# A nanobody against a RelE/ParE family toxin

The surface this nanobody covers combines a beta strand near the target's N terminus with two helices, and mixes hydrocarbon side chains with charged ones. The target is a type II toxin-antitoxin system toxin of the RelE/ParE family, from Cyanobacteriota.

Target sequence: MNYELEIKAEALADLEGLTQVVRDRIATKINWLAENFEYITPQPLTGNLTFLYKLRVGDYRVLYSFSTEKKIITVHQIGHRRDIYRA

Starting nanobody: QVQLVESGGGLVQPRGSLRLSCAASGFTISNYQVSWYRQAPGKEREMVSTIYTRSGRTNYSDSVKGRFTISRDNAKNTVYLHMNSLKPEDTAVYYCNAFPVLTLPWGQGTQVTVSS

Numbering runs sequentially along each chain rather than by an antibody scheme, and residues belong to the binder unless marked as the target's. At the start, Phe99 in the third binding loop, CDR3, lies against target Leu5, Ile7, Ala27, Ile30 and Asn31. Gln33 in CDR1 and framework Tyr37 hydrogen-bond to the target strand's backbone, while CDR2 reaches target Glu4 and Lys70.

Each trial mutates the parent sequence, the best design so far. All structures and outcomes here are computed predictions, untested by experiment.

## Trial 1: Gln33 to Ile, Asn59 to Lys, Phe99 to Met

Following these mutations, the binder is predicted to bind the target far more weakly. Isoleucine cannot reproduce the Gln33 side chain's hydrogen bond to the backbone of target Leu5, and methionine lacks the broad ring of Phe99. Asn59 only grazes target Glu6. The variant has no reliable pose, so the cause remains uncertain.

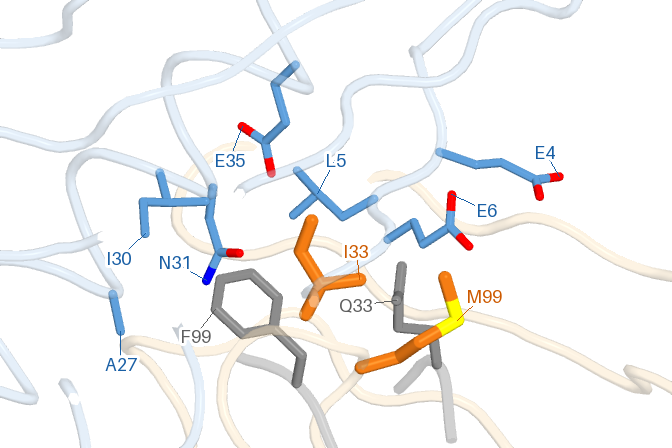
Phe99 to Met and Gln33 to Ile near target Leu5 and Ile30, with old side chains gray, new ones orange and target residues blue. Here and below, any dashes link polar atoms that lie close in one sampled model; the discussion ignores those that don't recur across predictions.

## Trial 2: Pro100 to Ser, Leu102 to Phe

For this variant, the predicted strength of binding grows. Pro100 rests on target Asn31 and Leu102 on target Leu15 and Ala27, whereas their replacements make only glancing contacts. The benefit may be indirect: the binder shifts, Met47 meets target Ala9, and the Thr103 backbone hydrogen-bonds to target Asp24. Both mutations enter the parent sequence.

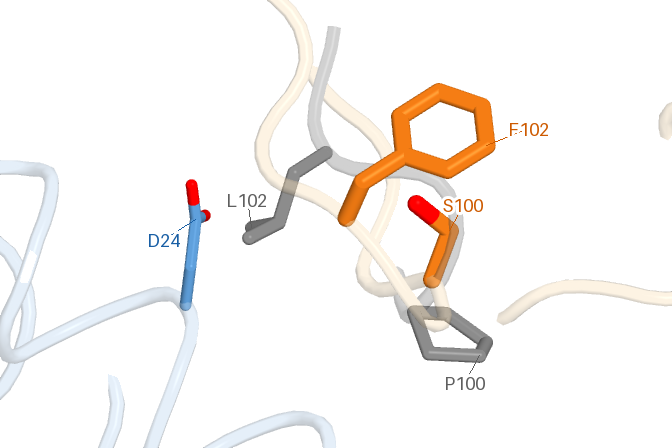
Leu102 to Phe and Pro100 to Ser with target Asp24, the old binder superimposed on the new pose.

## Trial 3: Tyr52 to Leu, Ser55 to Val

Following this pair of mutations, the binder is expected to bind less tightly. Leu52 keeps contact with target Glu6 and adds target Glu4, but Val55 gives up serine's hydrogen bond to that Glu4. Thr103 also loses its bond to target Asp24. These losses may outweigh the gains, which include a salt bridge from Arg54 to target Glu4.

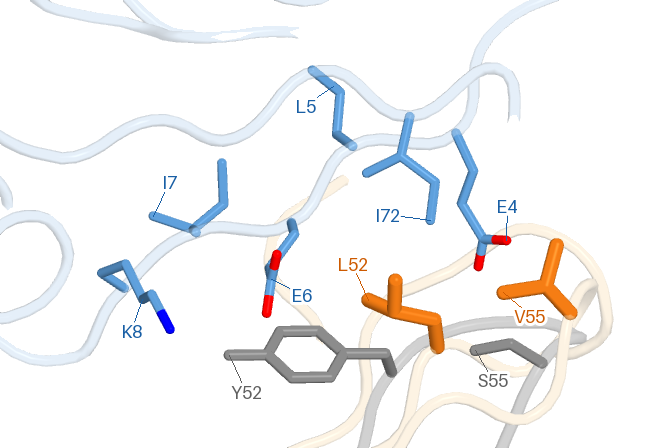
Tyr52 to Leu and Ser55 to Val near target Glu4, Glu6 and Ile72.

## Trial 4: Gln33 to Trp, Thr53 to Met, Val101 to Leu

Following these mutations, the binder is modelled as binding far more weakly. In the parent sequence, Gln33 hydrogen-bonds to the backbone of target Ile7, Thr53 bonds to target Glu4, and Val101 skims a helix. Bulkier replacements could break those bonds or crowd the interface, though no dependable pose confirms this.

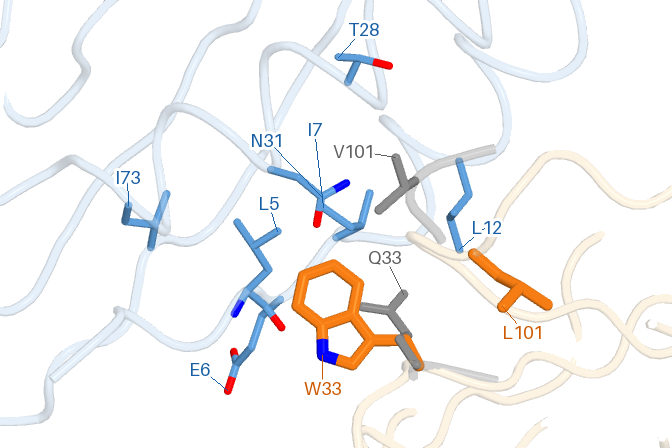
Gln33 to Trp and Val101 to Leu, overlaid on the earlier pose, near target Ile7 and Asn31.

## Trial 5: Ser35 to Tyr, Thr103 to Ile

For this variant, the computed strength of binding shrinks sharply. Ser35 just reaches target Leu12, where tyrosine may not fit. Thr103 binds target Asp24 through its backbone, which isoleucine retains, so that contact offers no obvious explanation. The variant cannot be placed with confidence.

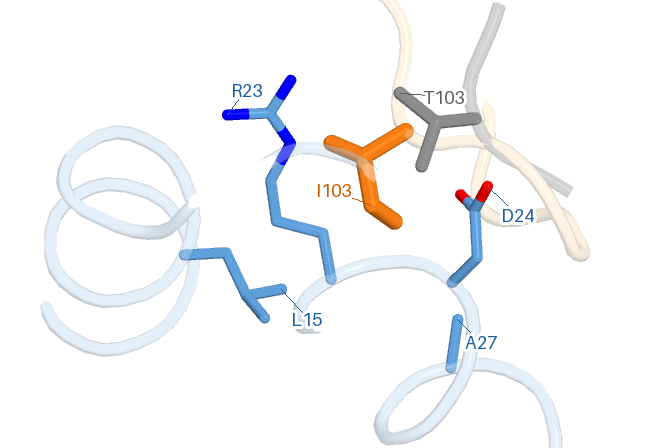
Thr103 to Ile near target Arg23 and Asp24.

## Trial 6: Tyr52 to Arg, Ser55 to Leu, Arg57 to Glu

Following these CDR2 mutations, the binder is expected to bind far less tightly. They alter Tyr52, which lies against target Glu6, and remove both the Ser55 hydrogen bond to target Glu4 and the Arg57 salt bridge to target Glu6. With no settled pose, their separate effects are unknown.

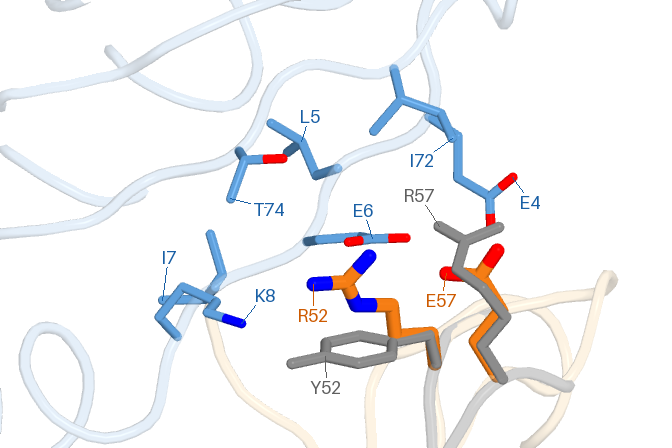
Tyr52 to Arg and Arg57 to Glu, overlaid on the earlier pose, near target Glu6 and Ile72.

## Trial 7: Ser55 to Gly, Val101 to Ile

Following these two mutations, the binder is predicted to bind far more weakly. Glycine removes the hydroxyl that bonds to target Glu4 and may loosen CDR2, while isoleucine adds bulk near target Ala27 and Asn31. The new pose is uncertain, and the old contacts hardly explain so large a loss.

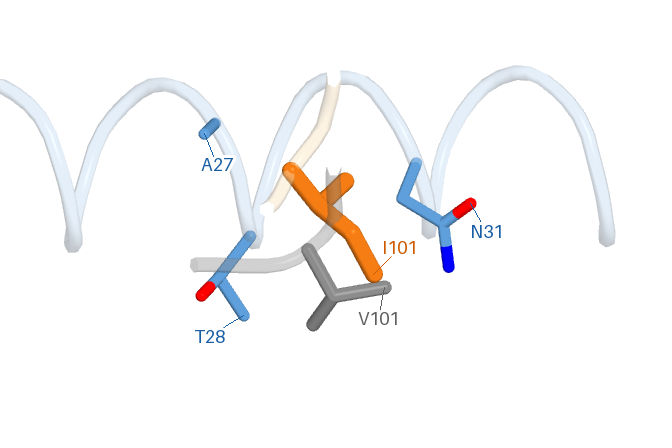
Val101 to Ile near target Ala27, Thr28 and Asn31.

## Trial 8: Ser35 to Asp, Arg54 to Asp, Ser55 to Asp

For the triple aspartate variant, the modelled strength of binding shrinks greatly. Positions 54 and 55 sit by target Glu4, and position 35 by target Leu12. Repulsion between acids and the cost of burying a charge are plausible causes, although no trustworthy pose emerges.

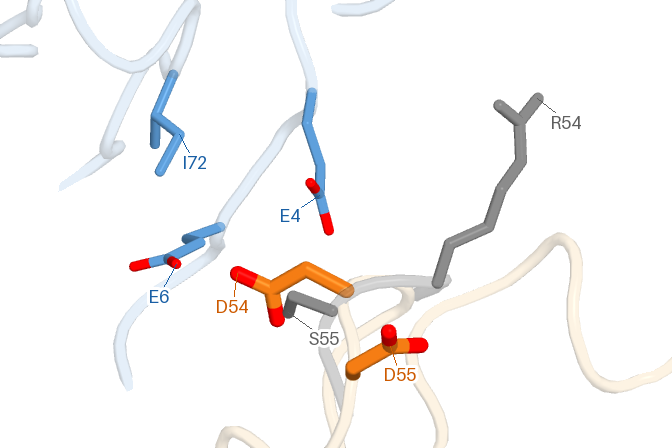
Arg54 to Asp and Ser55 to Asp, overlaid on the earlier pose, near target Glu4 and Glu6.

## Trial 9: Thr103 to Ser, Leu104 to Phe

Following these CDR3 mutations, the binder is expected to bind more tightly. Leu104 has no lasting contact in the parent sequence, whereas Phe104 spreads across target Leu12, Leu15 and Glu16. The binder shifts, bringing Tyr37 onto target Ala9 and Leu12. Fuller coverage of this helix probably outweighs the losses, among them Thr103's bond to target Asp24. Both mutations are kept.

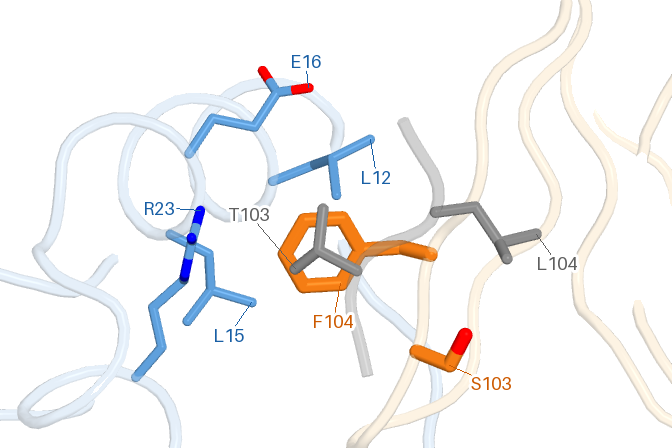
Leu104 to Phe and Thr103 to Ser near target Leu12, Leu15 and Glu16, the old binder superimposed on the new pose.

## Trial 10: Arg54 to Lys, Phe99 to Val

Following these mutations, the binder is predicted to bind more weakly. Lys54 hydrogen-bonds to target Asn2 and Glu4 but lacks arginine's salt bridge to the latter. Val99 still touches target Ile7 and adds target Leu12, yet Tyr37 loses its helix contacts. Either loss could contribute.

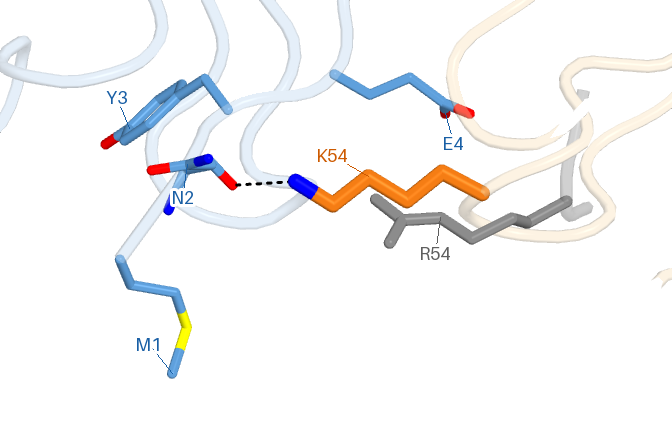
Arg54 to Lys near target Asn2 and Glu4.

## Trial 11: Arg54 to His, Arg57 to Ile, Phe104 to Ile

For this variant, the predicted strength of binding falls steeply. The parent sequence's arginines form salt bridges with target Glu4 and Glu6, and Phe104 covers target Leu12 and Leu15. Weakening two separate patches at once may explain why no convincing pose remains.

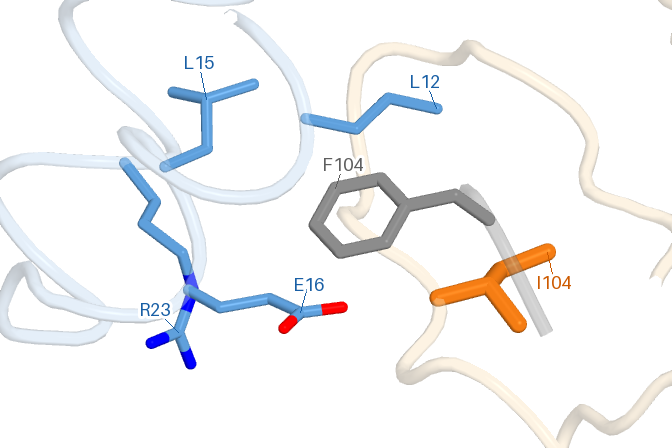
Phe104 to Ile near target Leu12, Leu15 and Glu16.

## Trial 12: Phe99 to Glu, Phe102 to Leu

Following this pair of mutations, the binder is expected to bind much less tightly. Phe99 rests on target Ile7, a poor neighbour for a carboxylate. Phe102 now spans target Ala27, Thr28 and Asn31, which leucine may cover less fully. Both explanations are tentative, since the variant's placement is unresolved.

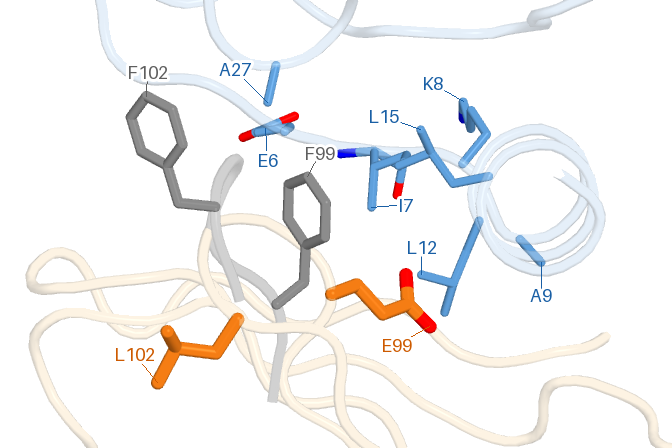
Phe102 to Leu and Phe99 to Glu, overlaid on the earlier pose, near target Ile7, Leu12 and Ala27.

## Trial 13: Tyr52 to Leu, Asn97 to Ser

Following these mutations, the binder is modelled as binding far more weakly. Leu52 keeps contact with target Glu6, while Ser97 loses a faint contact with target Leu12. These local changes explain little. More may follow from a shift of the binder, in which Val101 leaves target Leu5 and Ala27.

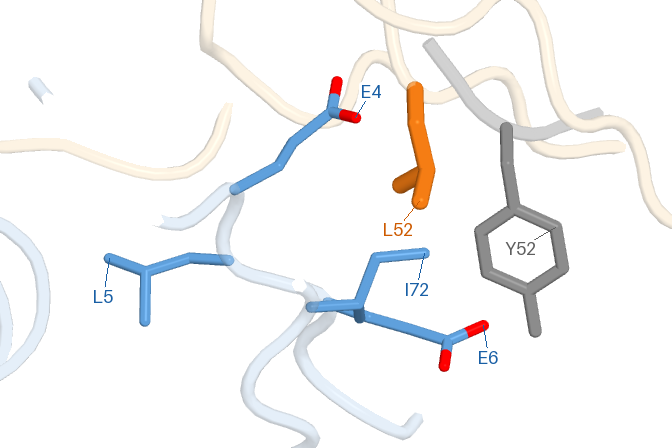
Tyr52 to Leu near target Glu4, Glu6 and Ile72.

## Trial 14: Ser30 to Asp, Val101 to Arg

For this variant, the computed strength of binding shrinks greatly. Position 30 has no stable contact before or after. Val101 nestles against target Leu5, Ala27 and Ile30, whereas Arg101 reaches target Asn31 and forms a salt bridge with target Glu35. That ion pair apparently cannot repay the lost hydrophobic packing, and Phe102 also leaves target Ala27.

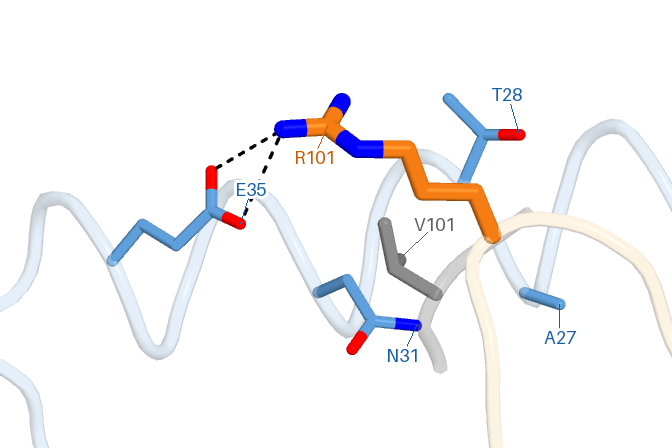
Val101 to Arg near target Asn31 and Glu35, the old binder superimposed on the new pose.

## Trial 15: Thr53 to Ile, Phe102 to Met

Following these two mutations, the binder is expected to bind far less tightly. Isoleucine lacks the hydroxyl that bonds to target Glu4, and flexible methionine replaces a ring lying on target Ala27, Thr28 and Asn31. Losing the ring may matter, but there is no reliable pose to inspect.

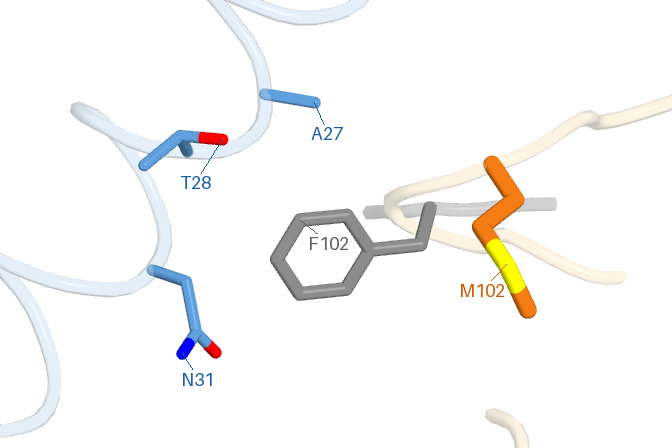
Phe102 to Met near target Ala27, Thr28 and Asn31.

## Trial 16: Thr53 to Val, Ser55 to Val

Following the two valine mutations, the binder is predicted to bind more strongly. Val53 only brushes target Glu4, to which threonine hydrogen-bonds, and position 55 has no persistent contact in either design. The contacts do not explain the gain. Both valines join the parent sequence.

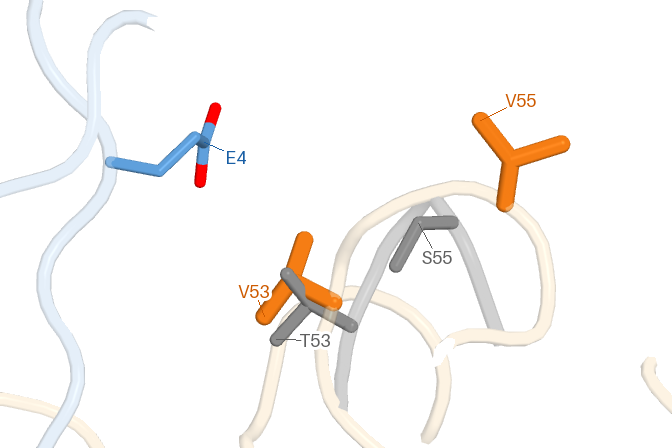
Thr53 to Val and Ser55 to Val with target Glu4.

## Trial 17: Arg57 to Asn, Phe99 to Met

For this variant, the modelled strength of binding drops sharply. Asparagine cannot keep the salt bridge to target Glu6, and methionine replaces the ring against target Ile7. As in the earlier trial containing Met99, no clear pose forms, suggesting that the ring matters without isolating its effect.

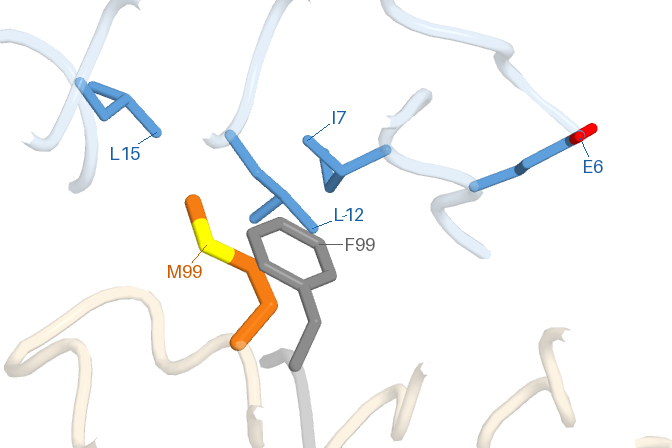
Phe99 to Met near target Ile7, Leu12 and Leu15.

## Trial 18: Ile29 to Leu, Tyr52 to Leu, Arg57 to Glu

Following these mutations, the binder is expected to bind more tightly. Position 57 exchanges its salt bridge with target Glu6 for one with target Lys70. Leu52 stays on target Glu6, and both new CDR2 side chains touch target Ile72. Position 29 remains without steady contact. Since Leu52 and Glu57 each appear in earlier losing variants, their value probably depends on their neighbours. All three mutations are carried forward.

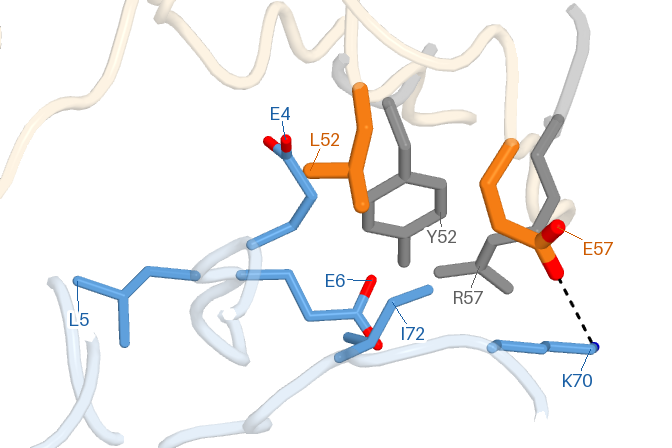
Arg57 to Glu and Tyr52 to Leu near target Glu6, Lys70 and Ile72.

## Trial 19: Leu52 to Phe, Phe102 to Pro

Following this pair of mutations, the binder is predicted to bind far more weakly. Phenylalanine may crowd the space Leu52 fills beside target Glu6 and Ile72. Proline removes the aromatic surface against target Ala27 and Asn31 and could distort CDR3. No credible pose distinguishes these possibilities.

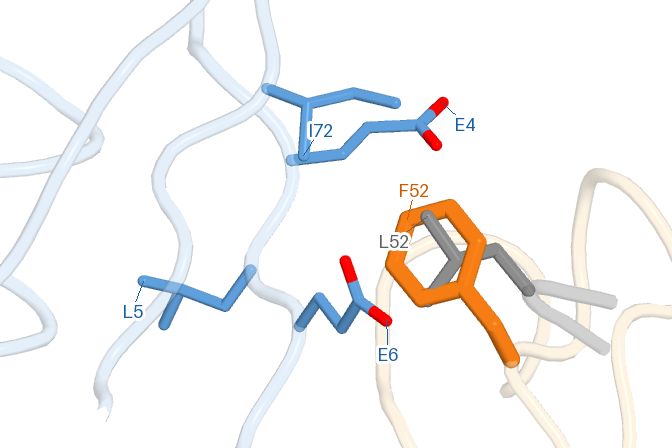
Leu52 to Phe near target Glu6 and Ile72.

## The resulting design

The best design is that of trial 18, which also carries the mutations from trials 2, 9 and 16. It is predicted to bind far more strongly than the starting nanobody, through a confidently modelled interface.

Final sequence: QVQLVESGGGLVQPRGSLRLSCAASGFTLSNYQVSWYRQAPGKEREMVSTILVRVGETNYSDSVKGRFTISRDNAKNTVYLHMNSLKPEDTAVYYCNAFSVFSFPWGQGTQVTVSS

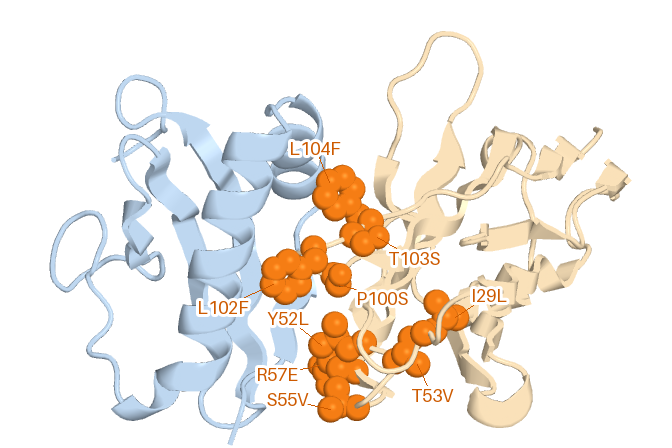
The whole final complex, with the target pale blue, the binder pale orange and side chains that differ from the start as orange spheres.

## What this target wants from a binder

No mutation is tested alone, so preferences at single positions are inferences. Over the helices, the predictions favor a hydrophobic, aromatic CDR3: Phe99 on target Ile7 and Leu15, compact Val101 on target Ala27 and Ile30, Phe102 on target Ala27 and Asn31, and Phe104 across target Leu12, Leu15, Glu16 and Arg23. Framework Tyr37, Met47 and Trp106 extend this patch, and Arg45 pairs with target Glu16.

Along the strands, they favor well-placed polar groups: Gln33 bonding to the backbone of target Ile7, Arg54 opposite target Glu4, and Glu57 opposite target Lys70, accompanied by aliphatic Leu52, Val53 and Val55.

They disfavor variants that replace the CDR3 phenylalanines, enlarge Val101, make position 33 hydrophobic, put bulk or charge at position 35, or place acids at positions 54 and 55 beside target Glu4.